# A nanobody at the strands of a ribosomal subunit interface protein

A histidine on the first strand of the ribosomal subunit interface protein from Bacteroidota marked the site in this case. Around it lay strands mixing charged and aliphatic side chains, a short loop and one face of a helix.

Target sequence: MKVQMHSVHFDADQKLLDFIQKRLDKLETFYDRVTEGEVILKLNNKDGIANKTVEIKLLVPGATLFSQEDAPSFEAAADAASESLKRQITKHKEKILAH

Starting nanobody: QVQLQESGGGLVQPGGSLRLSCAASGRTSSFYTMGWFRQAPGKGREFVASILWLSGYTDYTDSVKGRFTISRDNAKNTMYLQMNNLKPEDTATYYCARTDGFRNWGREESYDHWGQGTQVTVSS

Predicted starting complex, target first:
Amino acid sequence: MKVQMHSVHFDADQKLLDFIQKRLDKLETFYDRVTEGEVILKLNNKDGIANKTVEIKLLVPGATLFSQEDAPSFEAAADAASESLKRQITKHKEKILAH
Amino acid sequence: QVQLQESGGGLVQPGGSLRLSCAASGRTSSFYTMGWFRQAPGKGREFVASILWLSGYTDYTDSVKGRFTISRDNAKNTMYLQMNNLKPEDTATYYCARTDGFRNWGREESYDHWGQGTQVTVSS
């Protein structure tokens, strides 16, 4: 999957980027019509435990799927966002098959 | 391959306005980032603004917030920089840039494609 990643006002390390890429590539093996993705990595400056935000958009036929998750780490937020997108992909596939 | 062409530069008095355009040609994906950088004489190239093409997410350097607006027209494959309330400090060569890859905020080395530049001069 072709993925563009953007870190907002911080430098993300390559291990994090590779982790996210692997998660999104797994979604492509689940539904091969997912071809492009956009990831935004943010630090939430408020306070609290879940100060890392991951936003993911995926391009599929007829729609753009979106998830936004907060967590104590970017890896945890990306996992949650990927699981949300997996559920959305399943629902999208069911819509296409229903005629 | 992507080619970028800036236009809209010129001479303007302080407090004036200009709109820069950057027309992109060649193959494009749905997800990419474009930005504006500027270089004053004797200085390095500095970040001005960026836009994530599909989402429309924008970011600005602090010195231009509230005065400059980055936008895009997807049908024309063109990015704009509306510059209002121009100051002498805004005098520079303005470059448009694009990347399809990972990008750290405001770093010029993250951008793969560059235009030729357009001169903006603000003088009384």
């Amino acid at each position: 999957m072709k993925v563009q990643m953007h870190s907002v006002h911080f430098d993300a390390d390559q291990k994090l980027l590779d982790f996210i890429q692997k998660r999104l590539d797994k979604l492509e093996t689940f539904y091969d019509r997912v071809t492009e993705g956009e990831v935004i990595l943010k630090l939430n400056n408020k306070d609290g435990i879940a100060n890392k935000t991951v936003e993911i958009k995926l391009l599929v036929p007829g729609a753009t799927l979106f998830s936004q998750e907060d967590a104590p780490s970017f890896e945890a937020a990306a996992d949650a966002a990927s699981e949300s997108l997996k559920r959305q992909i399943t629902k999208h596939k069911e819509k296409i098959l229903a005629h | 391959q992507v080619q970028l062409q800036e236009s809209g530069g010129g001479l303007v008095q302080p407090g004036g306005s200009l709109r820069l355009s950057c027309a992109a040609s060649g193959r494009t994906s749905s997800f990419y980032t474009m930005g504006w950088f500027r270089q004053a004489p004797g200085k390095g190239r500095e970040f001005v603004a960026s836009i994530l093409w599909l989402s429309g997410y924008t970011d600005y350097t602090d010195s231009v917030k509230g005065r400059f607006t980055i936008s895009r027209d997807n049908a024309k494959n063109t990015m704009y920089l509306q510059m209002n309330n121009l100051k002498p400090e805004d005098t520079a060569t303005y470059y448009c840039a694009r990347t399809d890859g990972f990008r750290n905020w405001g770093r010029e080395e993250s951008y793969d494609h560059w235009g030729q530049g357009t001169q903006v001069t603000v003088s009384s």

Every structure and binding effect described here was computed and, however believable, has not been measured. Residues are numbered sequentially along each chain, without an antibody numbering scheme. Each round altered the parent, meaning the best design up to that point, and was judged against it.

## The three binding loops

Round 1 put serine in place of Gly101 and leucine in place of Arg107, both in the nanobody's CDR3. The starting design had no reliably modelled position on the target, so its residues had no known partners. By the model, the variant was less likely to bind. It could not be placed either, leaving no contacts to explain the result.

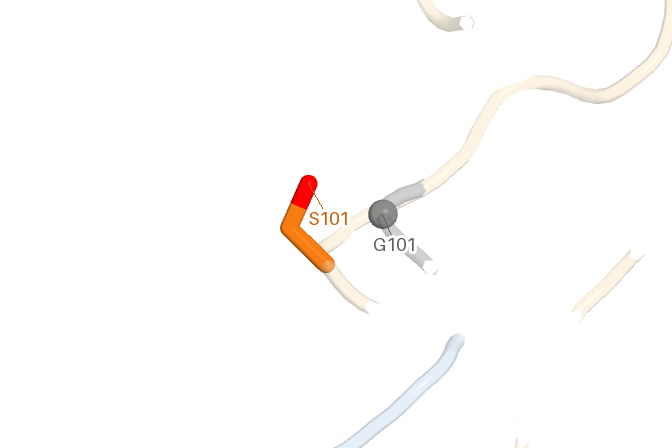
Serine in place of Gly101, with the old side chain gray and the new one orange; target residues, blue in the close-ups, were too distant to be drawn here. Here and below, any dashes link polar atoms that lie close in one sampled model; some don't hold up in repeat predictions, and the text doesn't count them.

Round 2 tried histidine in place of Thr33 in CDR1 and serine in place of Asn104 in CDR3, again with the original contacts unknown. Predicted binding became less likely, and no dependable complex emerged to show why.

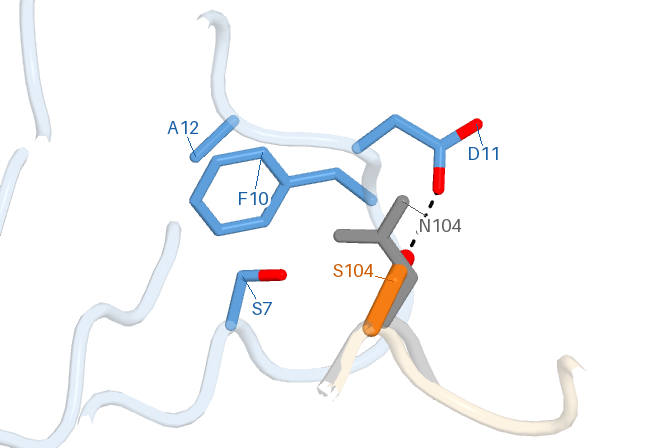
Serine in place of Asn104, beside target Ser7, Phe10, Asp11 and Ala12.

In round 3, asparagine in place of Asp59 removed a negative charge from a CDR2 position with no assigned partner. The model judged this design less likely to bind. The two side chains are similar in shape, so charge may have mattered, but the binding geometry remained uncertain.

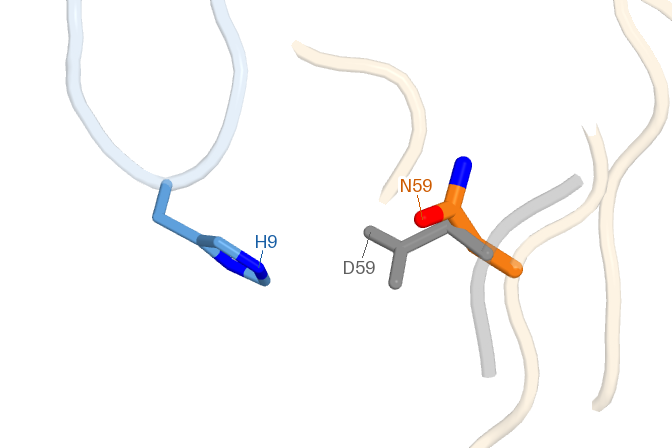
Asparagine in place of Asp59, near target His9.

Round 4 combined threonine in place of Ser29 in CDR1 with alanine in place of Thr99 in CDR3, neither having established contacts. The computed chance of binding fell. The nanobody was still unplaced, and neither substitution could be singled out.

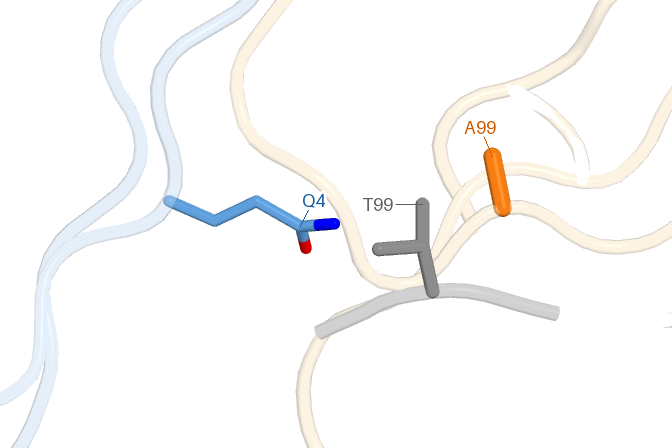
Alanine in place of Thr99, near target Gln4.

Round 5 enlarged two residues of unknown contacts, with tyrosine in place of Thr33 in CDR1 and glutamine in place of Thr99 in CDR3. This variant was less likely to bind, by the model, and offered no trustworthy interface to interpret. The starting design remained the parent.

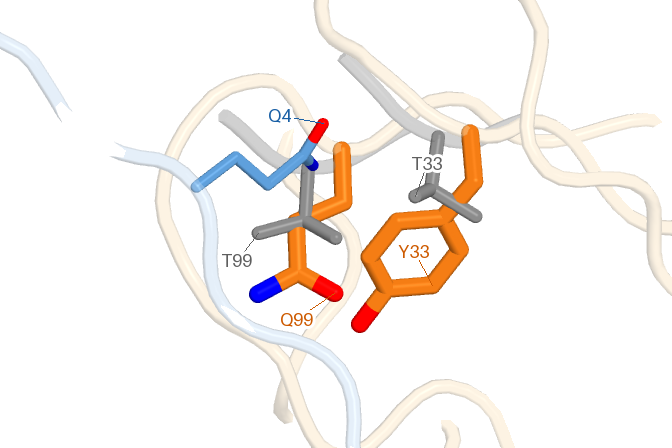
Tyrosine in place of Thr33 and glutamine in place of Thr99, with target Gln4.

## The helix and the neighbouring strands

Round 6 put asparagine in place of Leu54 in CDR2 and arginine in place of Phe102 in CDR3, replacing hydrophobic residues with no known partners. The design was more likely to bind, by the model, and became the parent.

The nanobody now took a defined position. Its Asn54 hydrogen-bonded to target Lys57, while its Arg102 lay against target Met5 and Leu17 and formed a salt bridge with Asp18 on the helix. Arginine plausibly suited this patch because its aliphatic stem can cover nonpolar groups while its tip reaches a carboxylate. The round could not, however, divide the credit between the substitutions.

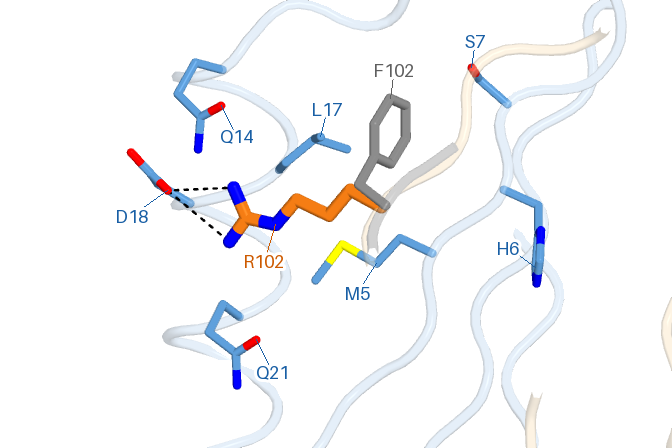
Arginine in place of Phe102, with target residues including Met5, Gln14, Leu17 and Asp18.

Round 7 introduced glutamate in place of Phe31 in CDR1 and phenylalanine in place of Arg103 in CDR3. Phe31 had covered target Glu36, Gly37, Glu38, Lys57 and Leu59, its backbone hydrogen-bonding to Glu36, and Arg103 had paired backbone to backbone with target Met5. The model found binding far less likely and could no longer place the nanobody. A carboxylate facing two target glutamates probably brought repulsion where there had been packing, although the CDR3 change may also have contributed.

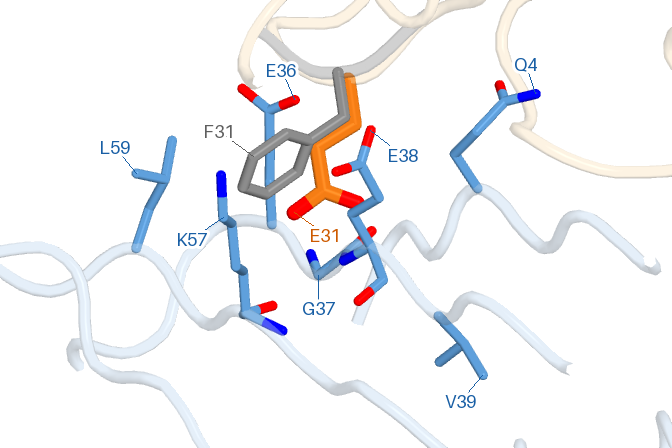
Glutamate in place of Phe31, laid onto the parent's pose, with target residues including Glu36, Glu38, Lys57 and Leu59.

Round 8 placed aspartate where the nanobody's Ser29 had hydrogen-bonded to target Lys2, and put isoleucine in place of Arg102, the partner of target Met5, Leu17 and Asp18. Binding was predicted to be far less likely, and the complex lost its defined geometry. Isoleucine cannot form the salt bridge, a plausible cause that could not be separated from the effect of the added aspartate.

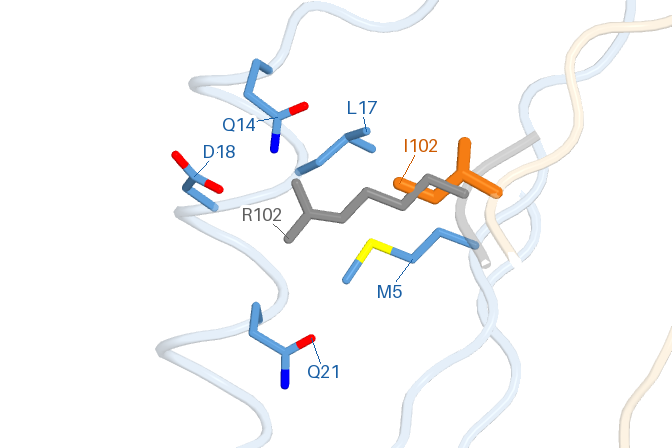
Isoleucine in place of Arg102, facing target Met5, Gln14, Leu17, Asp18 and Gln21.

## The first strand and its flanking loops

Round 9 tested histidine in place of Arg107, a CDR3 residue that had rested against target Asp11 in a salt bridge. By the model, binding became more likely, and His107 was carried forward. It hydrogen-bonded to Asp11, while the nanobody's Asn104 stopped packing against that residue. A compact polar group may have fitted this loop better than a long, flexible one, but the contacts alone did not explain the gain.

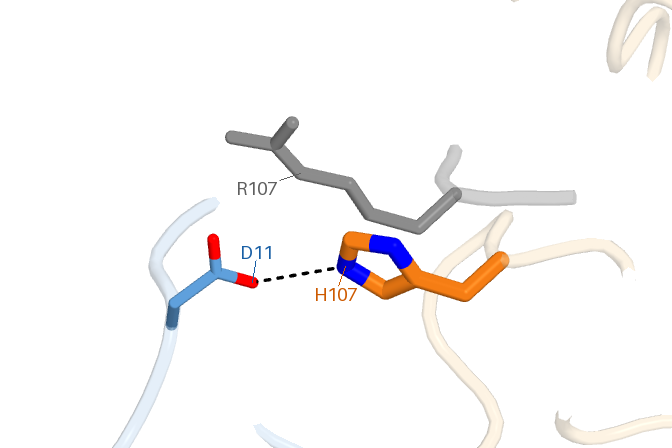
Histidine in place of Arg107, beside target Asp11.

Round 10 put arginine in place of Asp100 and isoleucine in place of Trp105, both in CDR3. Asp100 had lain against target Lys2 in a salt bridge, and Trp105 against target His6. The variant was far less likely to bind in the model's estimate, and had no dependable orientation. Reversing a charge beside lysine and removing a broad aromatic surface were both credible causes.

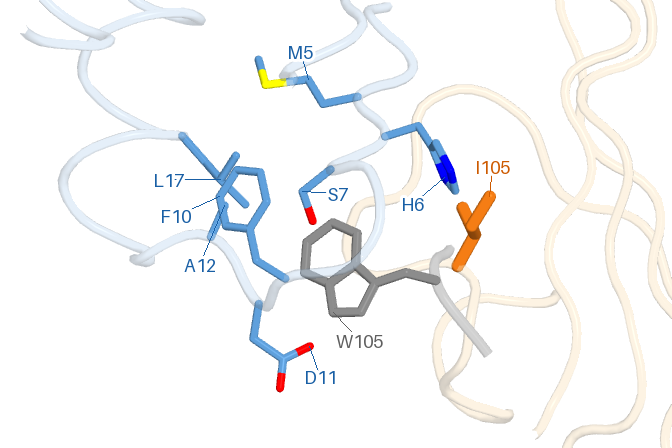
Isoleucine in place of Trp105, with target residues including His6, Ser7, Phe10 and Asp11.

## The face of the sheet

In round 11, tyrosine stood in place of Leu52, which had reached from CDR2 to target His6 and Ile40. The modelled likelihood of binding dropped. Tyr52 kept the His6 contact but lost Ile40, and hydrogen bonds from nanobody Ser30 to target Glu36 and from nanobody His107 to target Asp11 disappeared. Such scattered losses suggested that the bulky ring had shifted the nanobody.

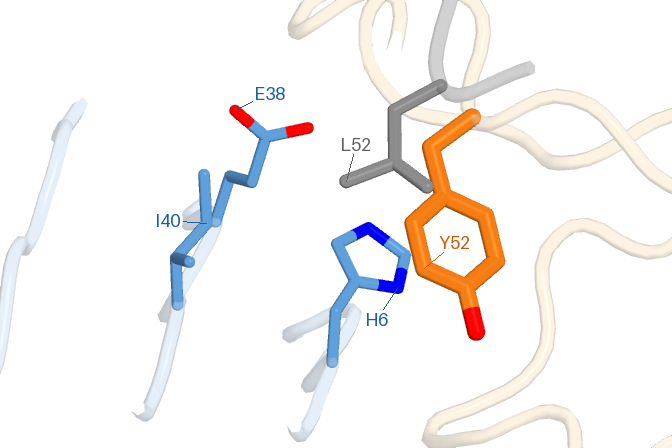
Tyrosine in place of Leu52, with target His6, Glu38 and Ile40.

Round 12 paired threonine in place of Ser29 with leucine in place of Phe31. These CDR1 residues had respectively hydrogen-bonded to target Lys2 and covered the target patch around Glu36 and Leu59. The pair was less likely to bind, by the model. Thr29 only grazed Lys2, and Leu31 retained most of the patch but lost target Lys57 and the backbone bond to Glu36. The nanobody's Asn54 also let go of Lys57. New contacts, including one from nanobody Ser55 to target Glu38, apparently did not compensate for a loosened CDR1.

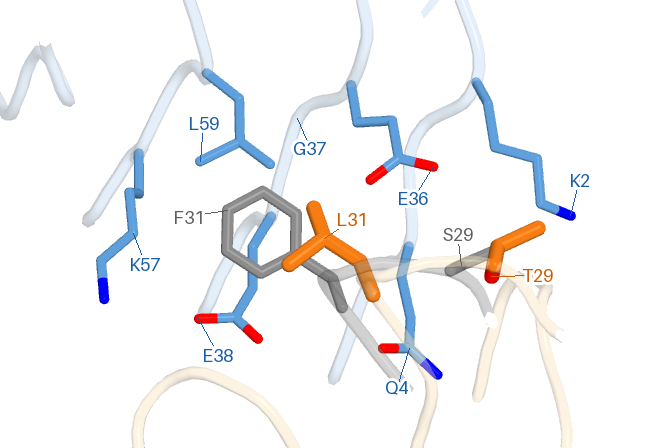
Leucine in place of Phe31 and threonine in place of Ser29, with target residues including Lys2, Glu36, Lys57 and Leu59.

Round 13 tried asparagine in place of Tyr32, whose backbone had linked CDR1 to target Gln4 by a hydrogen bond. The model rated binding less likely. Asn32 scarcely reached Gln4, while nanobody Ser29 switched its hydrogen bond from target Lys2 to Glu36, and nanobody Ser30 lost one to Glu36. The tyrosine ring may have helped to hold the loop in shape.

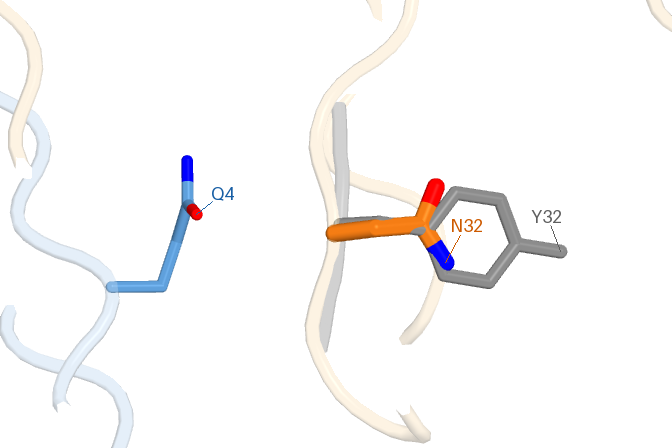
Asparagine in place of Tyr32, near target Gln4.

Round 14 put serine in place of Asp59, a CDR2 residue then in only glancing contact with target His9. This design was computed to be less likely to bind. Ser59 brushed target His6 instead, nanobody Leu52 left target Ile40, and nanobody His107 lost its bond to target Asp11. Together with round 3, this suggested a preference for the carboxylate that its direct contacts did not explain.

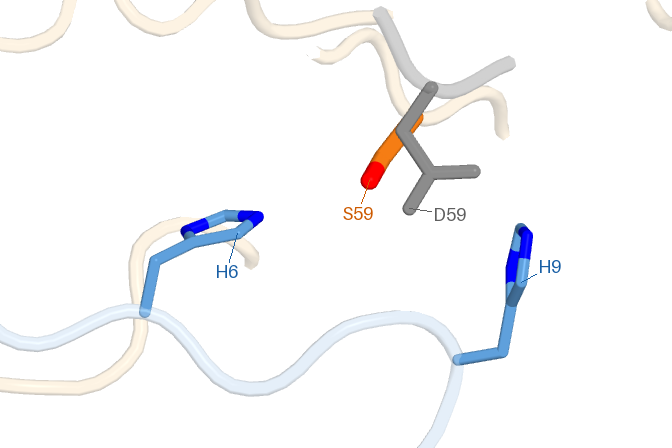
Serine in place of Asp59, with target His6 and His9.

Round 15 brought asparagine in place of Ser30 and lysine in place of Tyr32 into CDR1. Ser30 had hydrogen-bonded to target Glu36 through both backbone and side chain, and Tyr32 to target Gln4 through its backbone. Predicted binding became far less likely, with no settled arrangement of the complex. Either substitution could have disturbed the loop's fit against the strands.

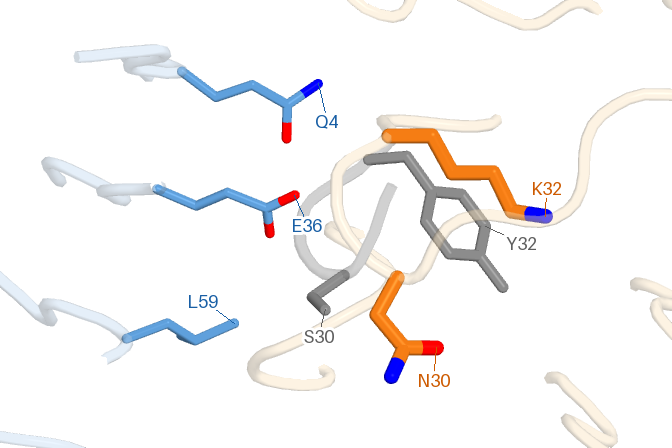
Asparagine in place of Ser30 and lysine in place of Tyr32, with target Gln4, Glu36 and Leu59.

Round 16 examined isoleucine in place of Ser55, which had sat in CDR2 just within reach of target Glu38, Ile40 and Lys57. By the model, the variant was far less likely to bind, and its position became uncertain. A branched hydrocarbon probably crowded the charged groups there without offering them a hydrogen bond.

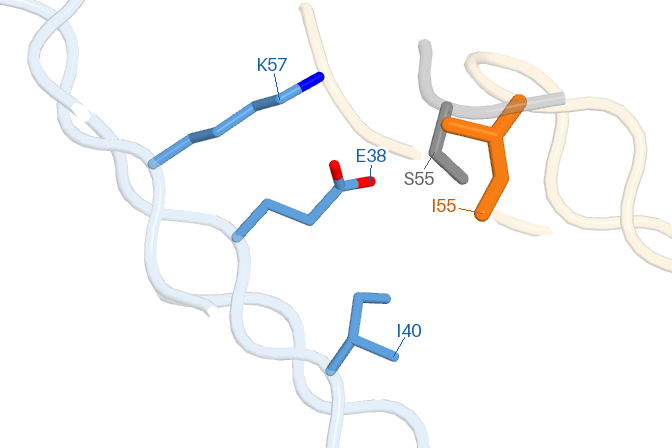
Isoleucine in place of Ser55, beside target Glu38, Ile40 and Lys57.

## From the helix across the first strand

Round 17 put methionine in place of Arg102, the CDR3 residue spanning target Met5, Leu17 and Asp18. The model made this design less likely to bind. Met102 retained only Leu17, and nanobody Asp100 no longer packed against target Lys2. This single substitution suggested that a long nonpolar chain did only part of arginine's job, consistent with the poorer designs that carried phenylalanine or isoleucine here.

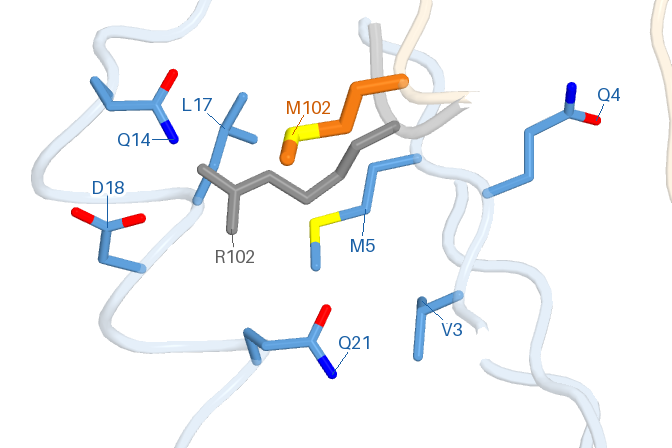
Methionine in place of Arg102, with target residues including Met5, Leu17 and Asp18.

Round 18 tested arginine in place of Tyr32, the CDR1 residue whose backbone had bonded to target Gln4. Binding was far less likely according to the model, which gave no reliable complex. Asparagine had cost less than either this variant or the one containing lysine, so a long cationic chain may have added a penalty beyond the loss of the ring.

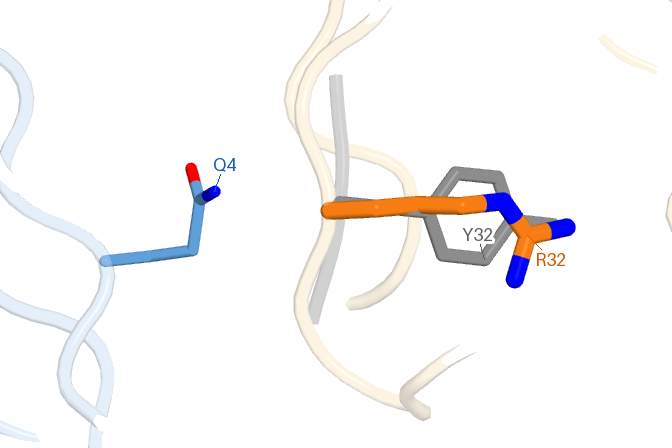
Arginine in place of Tyr32, near target Gln4.

Round 19 put serine in place of Leu52, the CDR2 residue lying against target His6 and Ile40. The design was far more likely to bind, by the model, and became the parent.

Ser52 touched His6 but not Ile40. Nanobody Thr33 now packed against His6 and hydrogen-bonded to it, and nanobody Ser55 bonded to target Glu38. Backbone hydrogen bonds were lost from nanobody Phe31 to target Glu36, and from nanobody Tyr32 and Thr99 to target Gln4. Since tyrosine had also given up Ile40, with the opposite outcome, size was the likelier explanation: a small residue may have let its neighbours settle closer to the sheet.

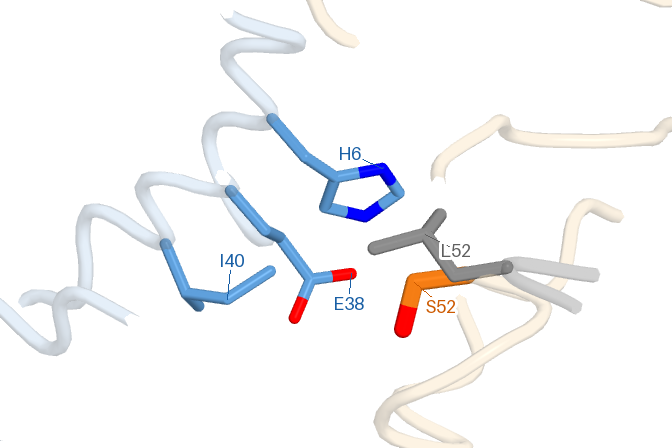
Serine in place of Leu52, with target His6, Glu38 and Ile40.

## The interface as a whole

The best design came from round 19 and carried Ser52, Asn54, Arg102 and His107. By the model, it was far more likely to bind than the starting nanobody, and its interface was predicted with confidence.

Final nanobody: QVQLQESGGGLVQPGGSLRLSCAASGRTSSFYTMGWFRQAPGKGREFVASISWNSGYTDYTDSVKGRFTISRDNAKNTMYLQMNNLKPEDTATYYCARTDGRRNWGHEESYDHWGQGTQVTVSS

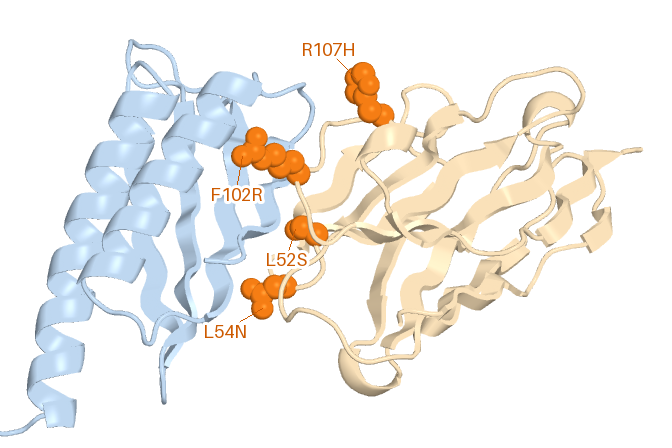
The final complex, with the target pale blue, the nanobody pale orange and the side chains that differ from the start as orange spheres.

On the sheet, the predictions favored small polar residues alongside aromatic ones. The nanobody's Thr33 and Ser52 met target His6, and its Ser29, Ser30, Asn54 and Ser55 hydrogen-bonded to target Lys2, Glu36, Lys57 and Glu38, respectively. Its Phe31 covered the patch around target Gly37 and Leu59, while its Tyr57, never varied, lay over target Val8, Ile40, Lys42 and Glu55. Aspartate was preferred at nanobody position 59, where it finally bonded to the backbone of target His9.

In CDR3, the favored design paired the backbone of Gly101 and Arg103 with the target's first strand and set Asn104 and Trp105 against the following loop. It offered Asp100 to target Lys2, the long cationic Arg102 to target Leu17 and Asp18, and the compact His107 to target Asp11.

The predictions argued against bulk at nanobody positions 52 and 55, against replacing Tyr32, especially with a cation, and against removing the charge at 59 or 102. Less certainly, because the evidence came from paired substitutions, they also disfavored an acid at nanobody position 31 or a base at 100, where each would face a like charge on the target.